Mutating an antibody against DOPA 4,5-dioxygenase

The target, DOPA 4,5-dioxygenase: MTAPRTYKYNSELAPKGFPREFDAHIYFDDSTRSFAASLREKALSAFQGQQVFTGELIPDAVGPHTQPMFEINFPRPLFTDVVLWLVRERGDLSVLVHQLTGDDHYDHTQAALRMGPQVALNYAAL

The starting antibody Fv: VH: QVQLVQSGAEVKKPGASVKVSCKAFGYNFLANFIHWVRQAPGQGLEWVGWIYPHKGRTRYAQKFQGRVTMTRDTSISTAYMELSRLRSDDTAVYYCARYQVTGPKFSLSWGQGTMVTVSS VL: DIQMTQSPSSVSASVGDRVTIACQASQYINNFLNWYQQRPGKAPQLLIYAASKLESGVPSRFSGSGSGTDFTLTINSLQPEDFATYYCQQNKNSRLTFGGGTKLEIK

This is the structural model for those sequences.
């Protein structure tokens, strides 16, 4: 039985050459900011006690993200649970789910999945 | 109980640096931004910047860019603000504040403040 | 950055009076506006969020209104504990900015 992964980027728990964890970015704007805040609270409740990190709403663009967002970081064993939860609960929000391979550009392009309307990324910020 | 506890008052000479600490209790330190806001005696509130402890990202007010460094130690749930090349007009109470979002409420909850006095 | 202009800078009033404090943003901020109360020697405390919603434990004599760029804090029937400094603060983005403050003094 493998040890549980932590959502604090404990890469020592991941097999070499294998995606060790995922980030989900849940995007919002001024009109959906209240819904996004509620969704974040639901995520905190739904994954309580599990190796899932749910970050705070970031109300402006940071890094490659061109809209406000919050993050859910999770290990591979929780991929199905988190992804299906987002499918069910995200409403109209756009979501980017990507692997954490150590190559940021690859992670946000080839190793990414999208839900809902596409949010453009600032790839120069990678 | 959620609480931010700051380091004690500091007296510094012009040209020196000061590092103020802010220890968090009662919540997941990684999950919320820590903002730093200062208030000179008899003056209003002035935003200095923020740190996001999860990844250590920072953003500074333009006025402080190049003189302020915000860091954190996640093992002890503590944020730091360091201000260098101090001047007498840096004399102020420096607050750390947790930025929290709950539904439509986006708000700061404040530490007790740290008085920094810069005098020759 | 979004500039917040607050007026008046001070107001002198008596217990029982009604006071109105104005705050104007340099650009559209929807309802992303908080009001804080600061007593001397204390950290600010949240009073109103989302322009018009009272924080838990805040008396109903406080009210907030406005959206877009123009906002108002109203205190009905002033009490002795209301003599403090009041700040508006925008949170449309992460670069938080505050109004210059309004000192409410006993007449």
């Amino acid at each position: 039985m493998t040890a549980p992964r932590t959502y604090k980027y404990n890469s020592e728990l991941a097999p070499k050459g294998f995606p060790r964890e995922f980030d989900a970015h849940i995007y919002f704007d001024d009109s959906t900011r209240s819904f996004a805040a509620s969704l974040r609270e639901k995520a905190l409740s739904a994954f309580q006690g599990q190796q899932v990190f749910t970050g705070e709403l970031i109300p402006d663009a940071v890094g490659p993200h061109t809209q406000p967002m919050f993050e859910i970081n999770f290990p591979r064993p929780l991929f199905t649970d988190v992804v299906l939860w987002l499918v069910r609960e995200r409403g109209d929000l756009s979501v980017l789910v990507h692997q954490l391979t150590g190559d940021d550009h690859y992670d946000h392009t080839q190793a990414a999945l999208r839900m809902g309307p596409q949010v453009a990324l600032n790839y120069a910020a990678l | 109980q959620v609480q931010l506890v700051q380091s004690g008052a500091e007296v510094k000479k012009p040209g020196a640096s000061v590092k103020v600490s802010c220890k968090a209790f009662g919540y997941n330190f990684l999950a919320n931004f820590i903002h730093w806001v200062r208030q000179a005696p008899g003056q209003g509130l002035e935003w200095v910047g923020w740190i996001y402890p999860h990844k250590g990202r920072t953003r500074y007010a333009q006025k402080f860019q190049g003189r302020v460094t915000m860091t954190r130690d996640t093992s002890i749930s503590t944020a730091y603000m360091e201000l260098s090349r101090l001047r007498s007009d840096d004399t102020a109470v420096y607050y750390c504040a947790r930025y929290q979002v709950t539904g439509p409420k986006f708000s700061l909850s404040w530490g007790q403040g740290t008085m920094v006095t810069v005098s020759s | 950055d979004i500039q917040m202009t607050q007026s008046p800078s001070s107001v002198s009033a008596s217990v029982g009076d009604r006071v109105t404090i104005a705050c104007q943003a340099s650009q559209y901020i929807n309802n992303f506006l908080n009001w804080y109360q600061q007593r001397p020697g204390k950290a600010p405390q949240l009073l109103i969020y989302a322009a018009s919603k009272l924080e838990s434990g805040v008396p109903s004599r406080f009210s907030g209104s406005g959206s877009g760029t123009d906002f108002t804090l109203t205190i009905n029937s002033l009490q002795p504990e209301d003599f403090a400094t009041y700040y508006c603060q925008q949170n449309k983005n992460s670069r938080l900015t505050f109004g210059g403050g309004t000192k409410l003094e006993i007449k």

Antibody residues are marked HC (heavy chain) or LC (light chain) and numbered sequentially along each chain; unmarked residues belong to the target. The site centres on a loop from Phe53 to Val62, where hydrophobic Leu57, Ile58 and Pro59 lie between acidic Glu56 and Asp60. Helical residues Asp30, Arg33, Ala37 and Glu41 and strand residues Asp23, Met69, Glu71 and Asn73 extend the surface.

All structures and binding effects here are computed, not measured. Each trial mutates the reference, the best design so far.

What does HC F106E, in CDR-H3, do to the starting design?

Prediction: The variant comes out ahead and becomes the reference. HC Phe106 lies against Arg33 and Leu57; glutamate keeps the Leu57 contact and forms a salt bridge with Arg33. That charge pairing seems to outweigh losses elsewhere, including the bridge from HC Lys55 to Asp23.

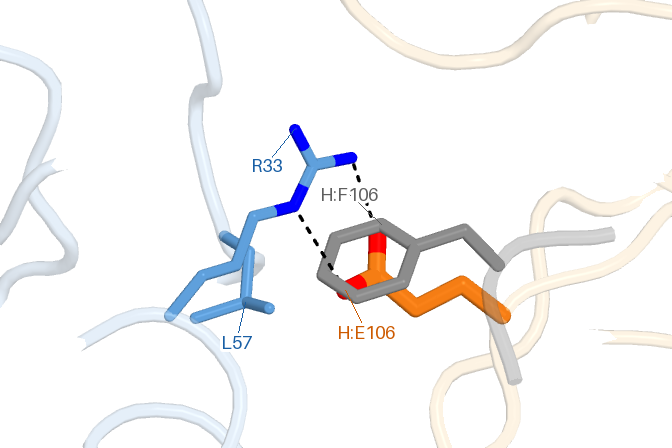
HC F106E beside Arg33 and Leu57, with the old side chain gray, the new one orange and target residues blue. Throughout, dashed lines are the polar contacts of just the one model drawn; a bond that most other predictions lack is treated as absent in the text.

What follows from HC F33N in CDR-H1 with LC K92F in CDR-L3?

Prediction: Computed affinity falls sharply, and the complex cannot be placed reliably. In the reference, HC Phe33 rests on Glu56 and Ile58, while LC Lys92 pairs with Asp30. Losing either the packing or the charge could be responsible.

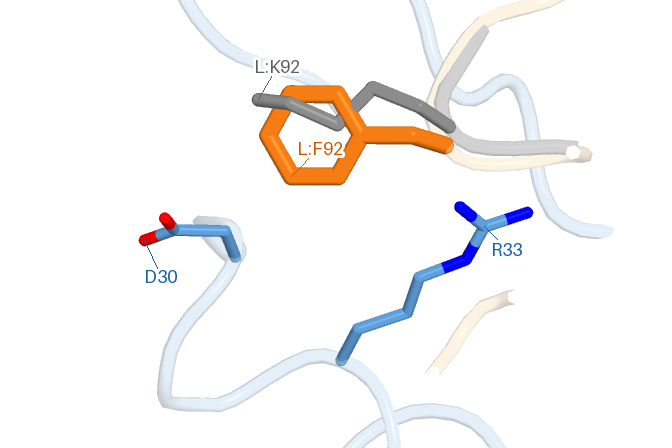
LC K92F with Asp30 and Arg33.

How does HC G103Y, in CDR-H3, compare?

Prediction: It underperforms in silico. Glycine only grazes the target helix, whereas tyrosine lies against Ser34, Ala37 and Ser38, with a backbone hydrogen bond to Glu41. The added contacts do not explain the decline; perhaps the loop needs glycine's flexibility.

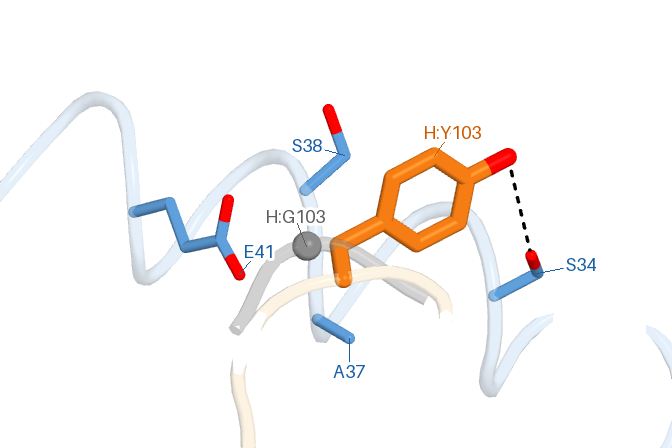
HC G103Y with Ser34, Ala37, Ser38 and Glu41.

What about HC Q100S in CDR-H3 plus LC N93I in CDR-L3?

Prediction: The pair is superior by the score, and both mutations enter the reference. HC position 100 has no lasting target contact with either residue, and LC position 93 just brushes Pro59 and Asp60 before and after. The contacts leave this gain unexplained.

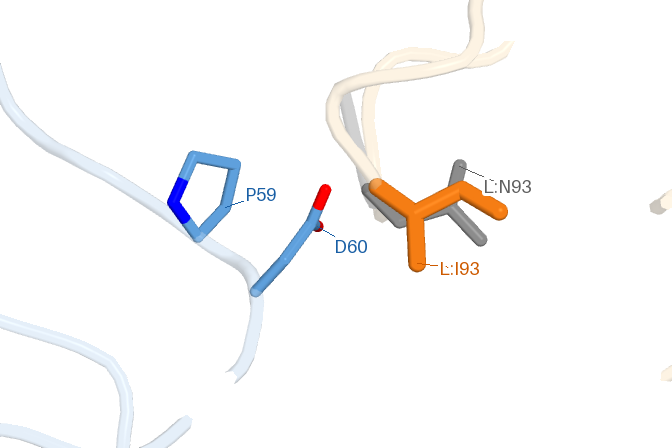
LC N93I near Pro59 and Asp60.

Where does HC Y52H in CDR-H2, combined with HC G103S, lead?

Prediction: The variant comes out far behind. Histidine keeps tyrosine's hydrogen bond to the Glu56 backbone, and serine adds hydrogen bonds to Ser34 and Ser38, although HC His54 loses its bond to Asn73. Replacing glycine may again be costly, but the mutations cannot be judged separately.

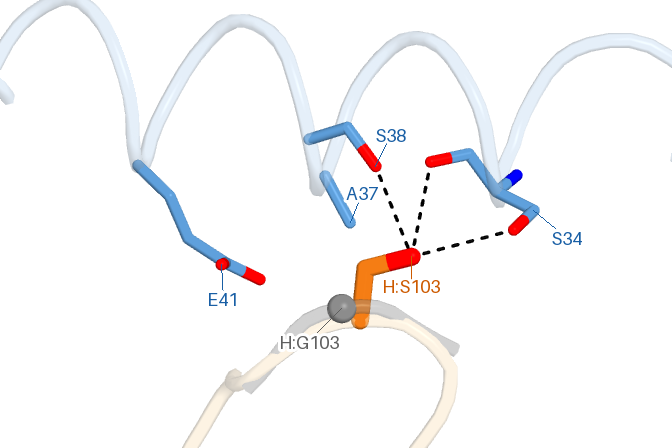
HC G103S beside Ser34, Ala37, Ser38 and Glu41.

What happens with lysines in CDR-H1 and CDR-H3, HC F33K and HC Y99K?

Prediction: Modelled affinity falls. Neither lysine forms a salt bridge with nearby Glu56: HC Lys33 only leans on it, and HC Lys99 gives up tyrosine's faint contacts. The antibody shifts, and HC Arg57 pairs with Glu56, but hydrogen bonds to Glu56 from HC Asn32 and the backbone of HC residue 33 disappear.

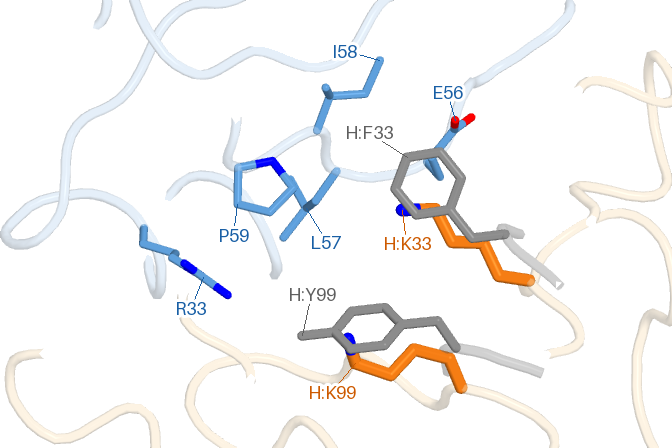
HC F33K and HC Y99K with Arg33 and Glu56 through Pro59.

How do HC E106Q and, in CDR-L3, LC S94K fare together?

Prediction: They are far inferior by the score, with no dependable model of the complex. Glutamine lacks the charge that pairs with Arg33, and lysine removes the small hydroxyl side chain that hydrogen-bonds to Asp60 beside Pro59. Either change might account for the drop.

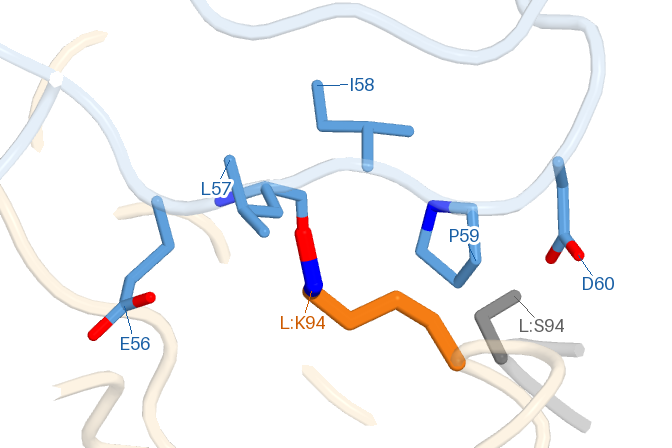
LC S94K beside the loop from Glu56 to Asp60.

What is the effect of HC Y52F with HC G103R?

Prediction: The design underperforms badly in silico, and its binding position is uncertain. In the reference, HC Tyr52 hydrogen-bonds to the Glu56 backbone, and the HC Gly103 backbone bonds to Glu41. Phenylalanine has no hydroxyl to offer, and arginine may crowd the helix.

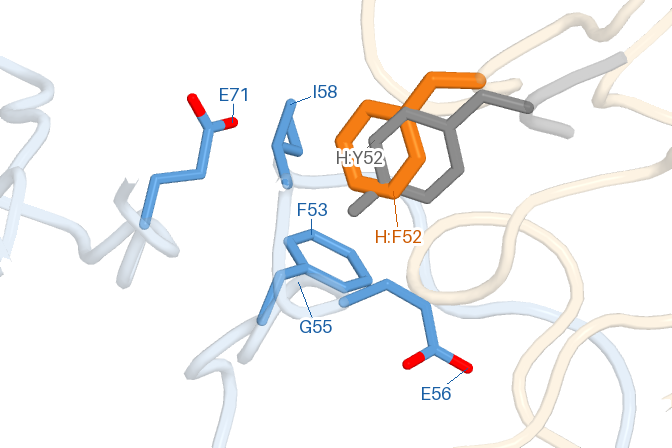
HC Y52F with Phe53, Gly55, Glu56, Ile58 and Glu71.

What does HC E106L do alone?

Prediction: Expected affinity falls steeply, and no trustworthy arrangement emerges. Leucine cannot form glutamate's salt bridge with Arg33. Together with the phenylalanine and glutamine variants, this suggests that negative charge is what matters here.

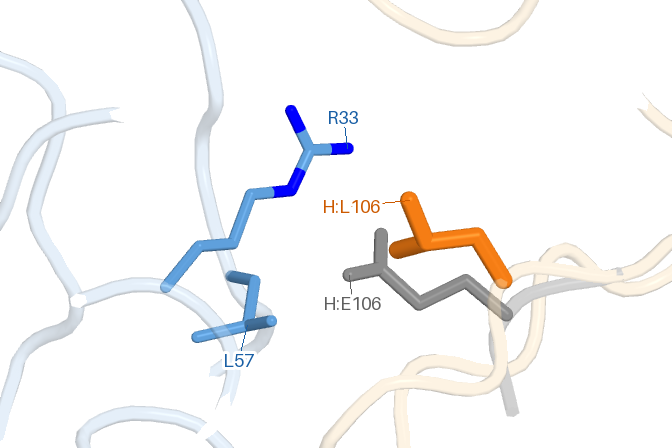
HC E106L laid onto the reference pose, with Arg33 and Leu57.

How does the aromatic exchange LC F32W, in CDR-L1, turn out?

Prediction: It finishes far behind the reference. Phenylalanine sits against Asp30 and Arg33; tryptophan stays on Arg33 and trades the Asp30 packing for a hydrogen bond. The larger ring may fit poorly, though the contacts alone do not account for so large a loss.

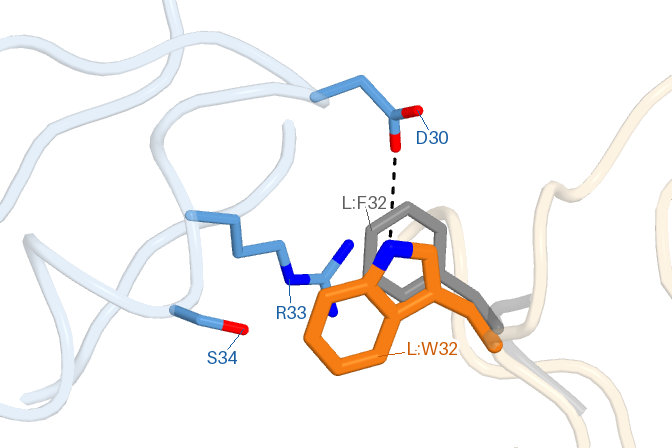
LC F32W with Asp30, Arg33 and Ser34.

What comes of HC F33S with HC T102N in CDR-H3?

Prediction: By the score, the variant is markedly inferior. Serine keeps only a trace of phenylalanine's contact with Glu56, and asparagine loses threonine's light touch on Glu41. Lost packing at HC position 33 is a plausible cause, but it is not isolated.

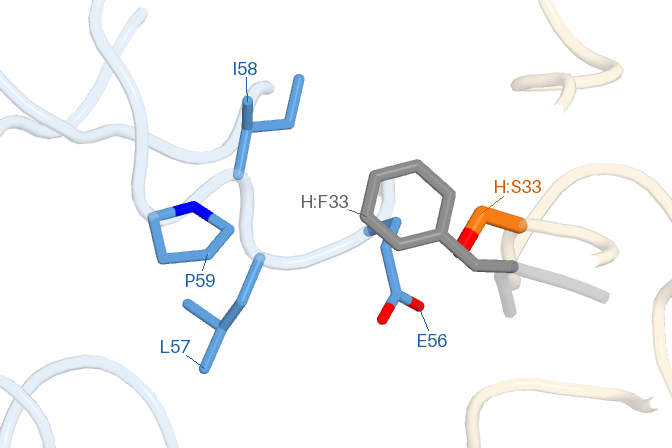
HC F33S beside Glu56, Leu57, Ile58 and Pro59.

And if HC L30I, in CDR-H1, accompanies LC F32W?

Prediction: Computed affinity falls a long way. Isoleucine holds on to Phe53 but loses leucine's contact with Pro15. Tryptophan again hydrogen-bonds to Asp30, and the salt bridge from LC Lys92 to Asp30 disappears. Since LC F32W does so poorly alone, it probably explains much of this.

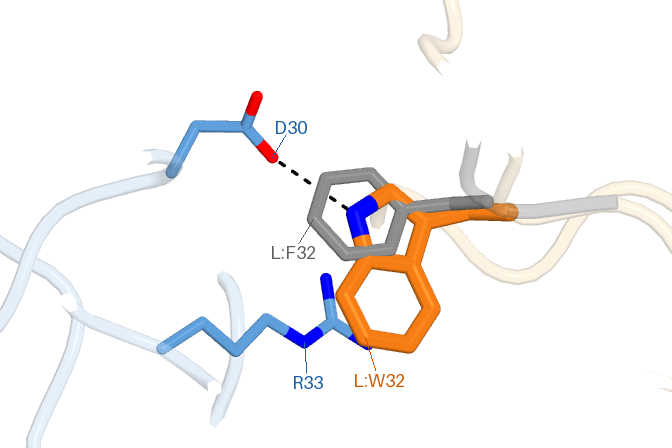
LC F32W next to Asp30 and Arg33.

What results from HC F33L with HC R57W in CDR-H2?

Prediction: Modelled affinity rises greatly, and both mutations join the reference. Where arginine touches only Val62, tryptophan spreads over Ile58, Val62, His65 and Met69, while leucine exchanges phenylalanine's Glu56 contacts for Ile58. The antibody repositions: HC Trp50 meets Val62, and HC Tyr52 leaves Glu56 to rest on Ile58 and hydrogen-bond with Glu71. Burying this largely hydrophobic patch probably drives the gain, which belongs to the pair.

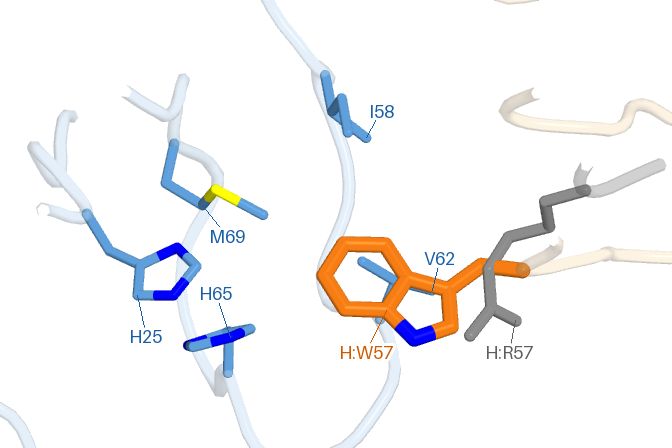
HC R57W among His25, Ile58, Val62, His65 and Met69.

How does this reference respond to HC Y52R and LC S94F?

Prediction: The variant underperforms heavily in silico and has no well-defined binding mode. Arginine replaces the ring that engages Ile58 and Glu71, and phenylalanine cannot reproduce serine's side-chain hydrogen bond to Asp60. Both changes may contribute.

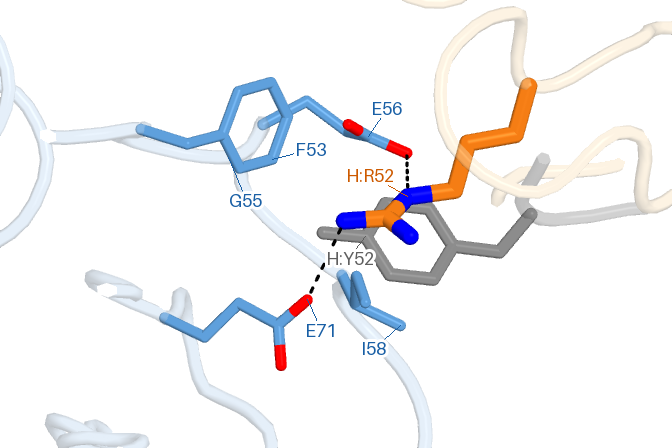
HC Y52R with Phe53, Gly55, Glu56, Ile58 and Glu71.

What do HC K55H in CDR-H2 and HC V101K in CDR-H3 bring?

Prediction: They come out behind. Histidine swaps the salt bridge with Asp23 for a hydrogen bond to Glu71. HC Lys101 retains the Leu57 contact and the backbone bond to Glu56, but lies against Ala37 instead of Glu56. The lost bridge or the altered packing could explain the result.

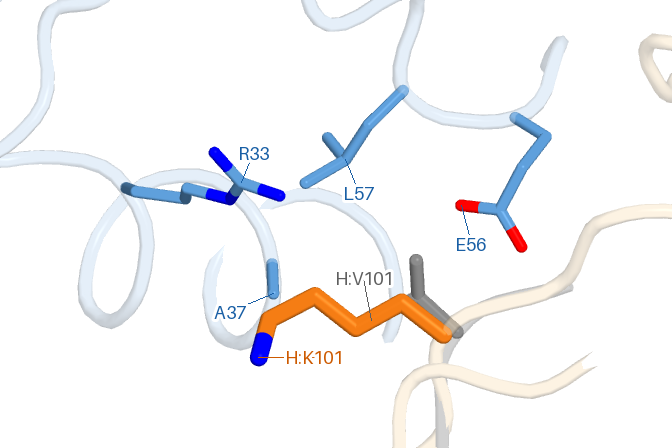
HC V101K with Arg33, Ala37, Glu56 and Leu57.

Where do HC A31V, in CDR-H1, and HC Y99E leave the design?

Prediction: It is much inferior by the score. Valine preserves alanine's contact with Phe53 and its backbone bond to Glu56. Glutamate, however, loses tyrosine's packing against Glu56 and Pro59, and HC Gly103 lets go of Glu41. Repulsion between the new acid and Glu56 may add to the cost.

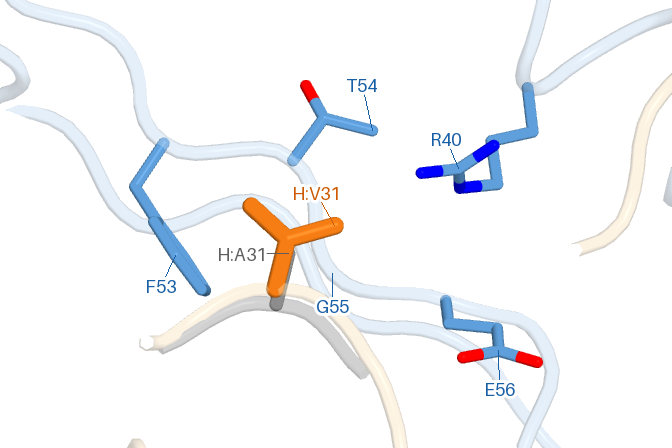
HC A31V with Arg40 and Phe53 through Glu56.

The best design overall carries HC F33L, HC R57W, HC Q100S, HC F106E and LC N93I. It far outperforms the start in silico, and its interface is predicted with confidence.

Its sequence: VH: QVQLVQSGAEVKKPGASVKVSCKAFGYNFLANLIHWVRQAPGQGLEWVGWIYPHKGWTRYAQKFQGRVTMTRDTSISTAYMELSRLRSDDTAVYYCARYSVTGPKESLSWGQGTMVTVSS VL: DIQMTQSPSSVSASVGDRVTIACQASQYINNFLNWYQQRPGKAPQLLIYAASKLESGVPSRFSGSGSGTDFTLTINSLQPEDFATYYCQQNKISRLTFGGGTKLEIK

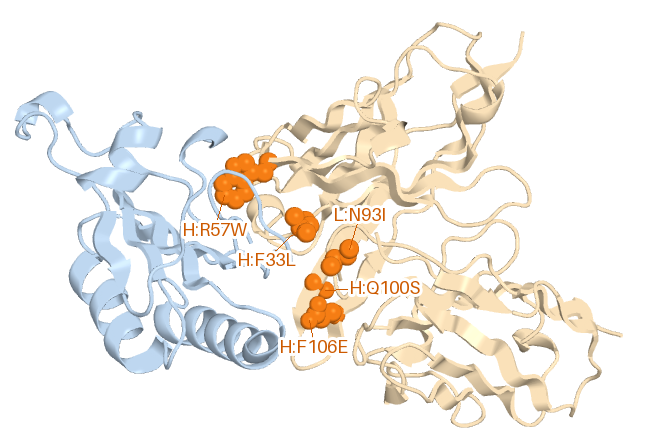
The final complex, with the target pale blue, the antibody pale orange and side chains that differ from the start as orange spheres.

The predictions favor a hydrophobic centre bordered by matched charges. HC Leu33, HC Trp50, HC Tyr52 and HC Trp57 cover the patch around Ile58 and Val62, HC Tyr99 and HC Val101 lie along Glu56, Leu57 and Pro59, and HC Leu30, HC Ala31 and HC His54 meet Phe53. The best-isolated gain is an acid at HC position 106 facing Arg33. The modelled interface also pairs HC Lys55 with Asp23, HC Arg59 with Asp60 and LC Lys92 with Asp30.

They also favor keeping glycine at HC position 103, phenylalanine rather than tryptophan at LC position 32 and, on paired evidence only, serine at LC position 94. Changes to avoid are removing the acid at HC position 106 and, less certainly, placing polar residues at HC position 33 or charged ones at HC position 99. Along the target's helix, extra contacts alone do not raise predicted affinity.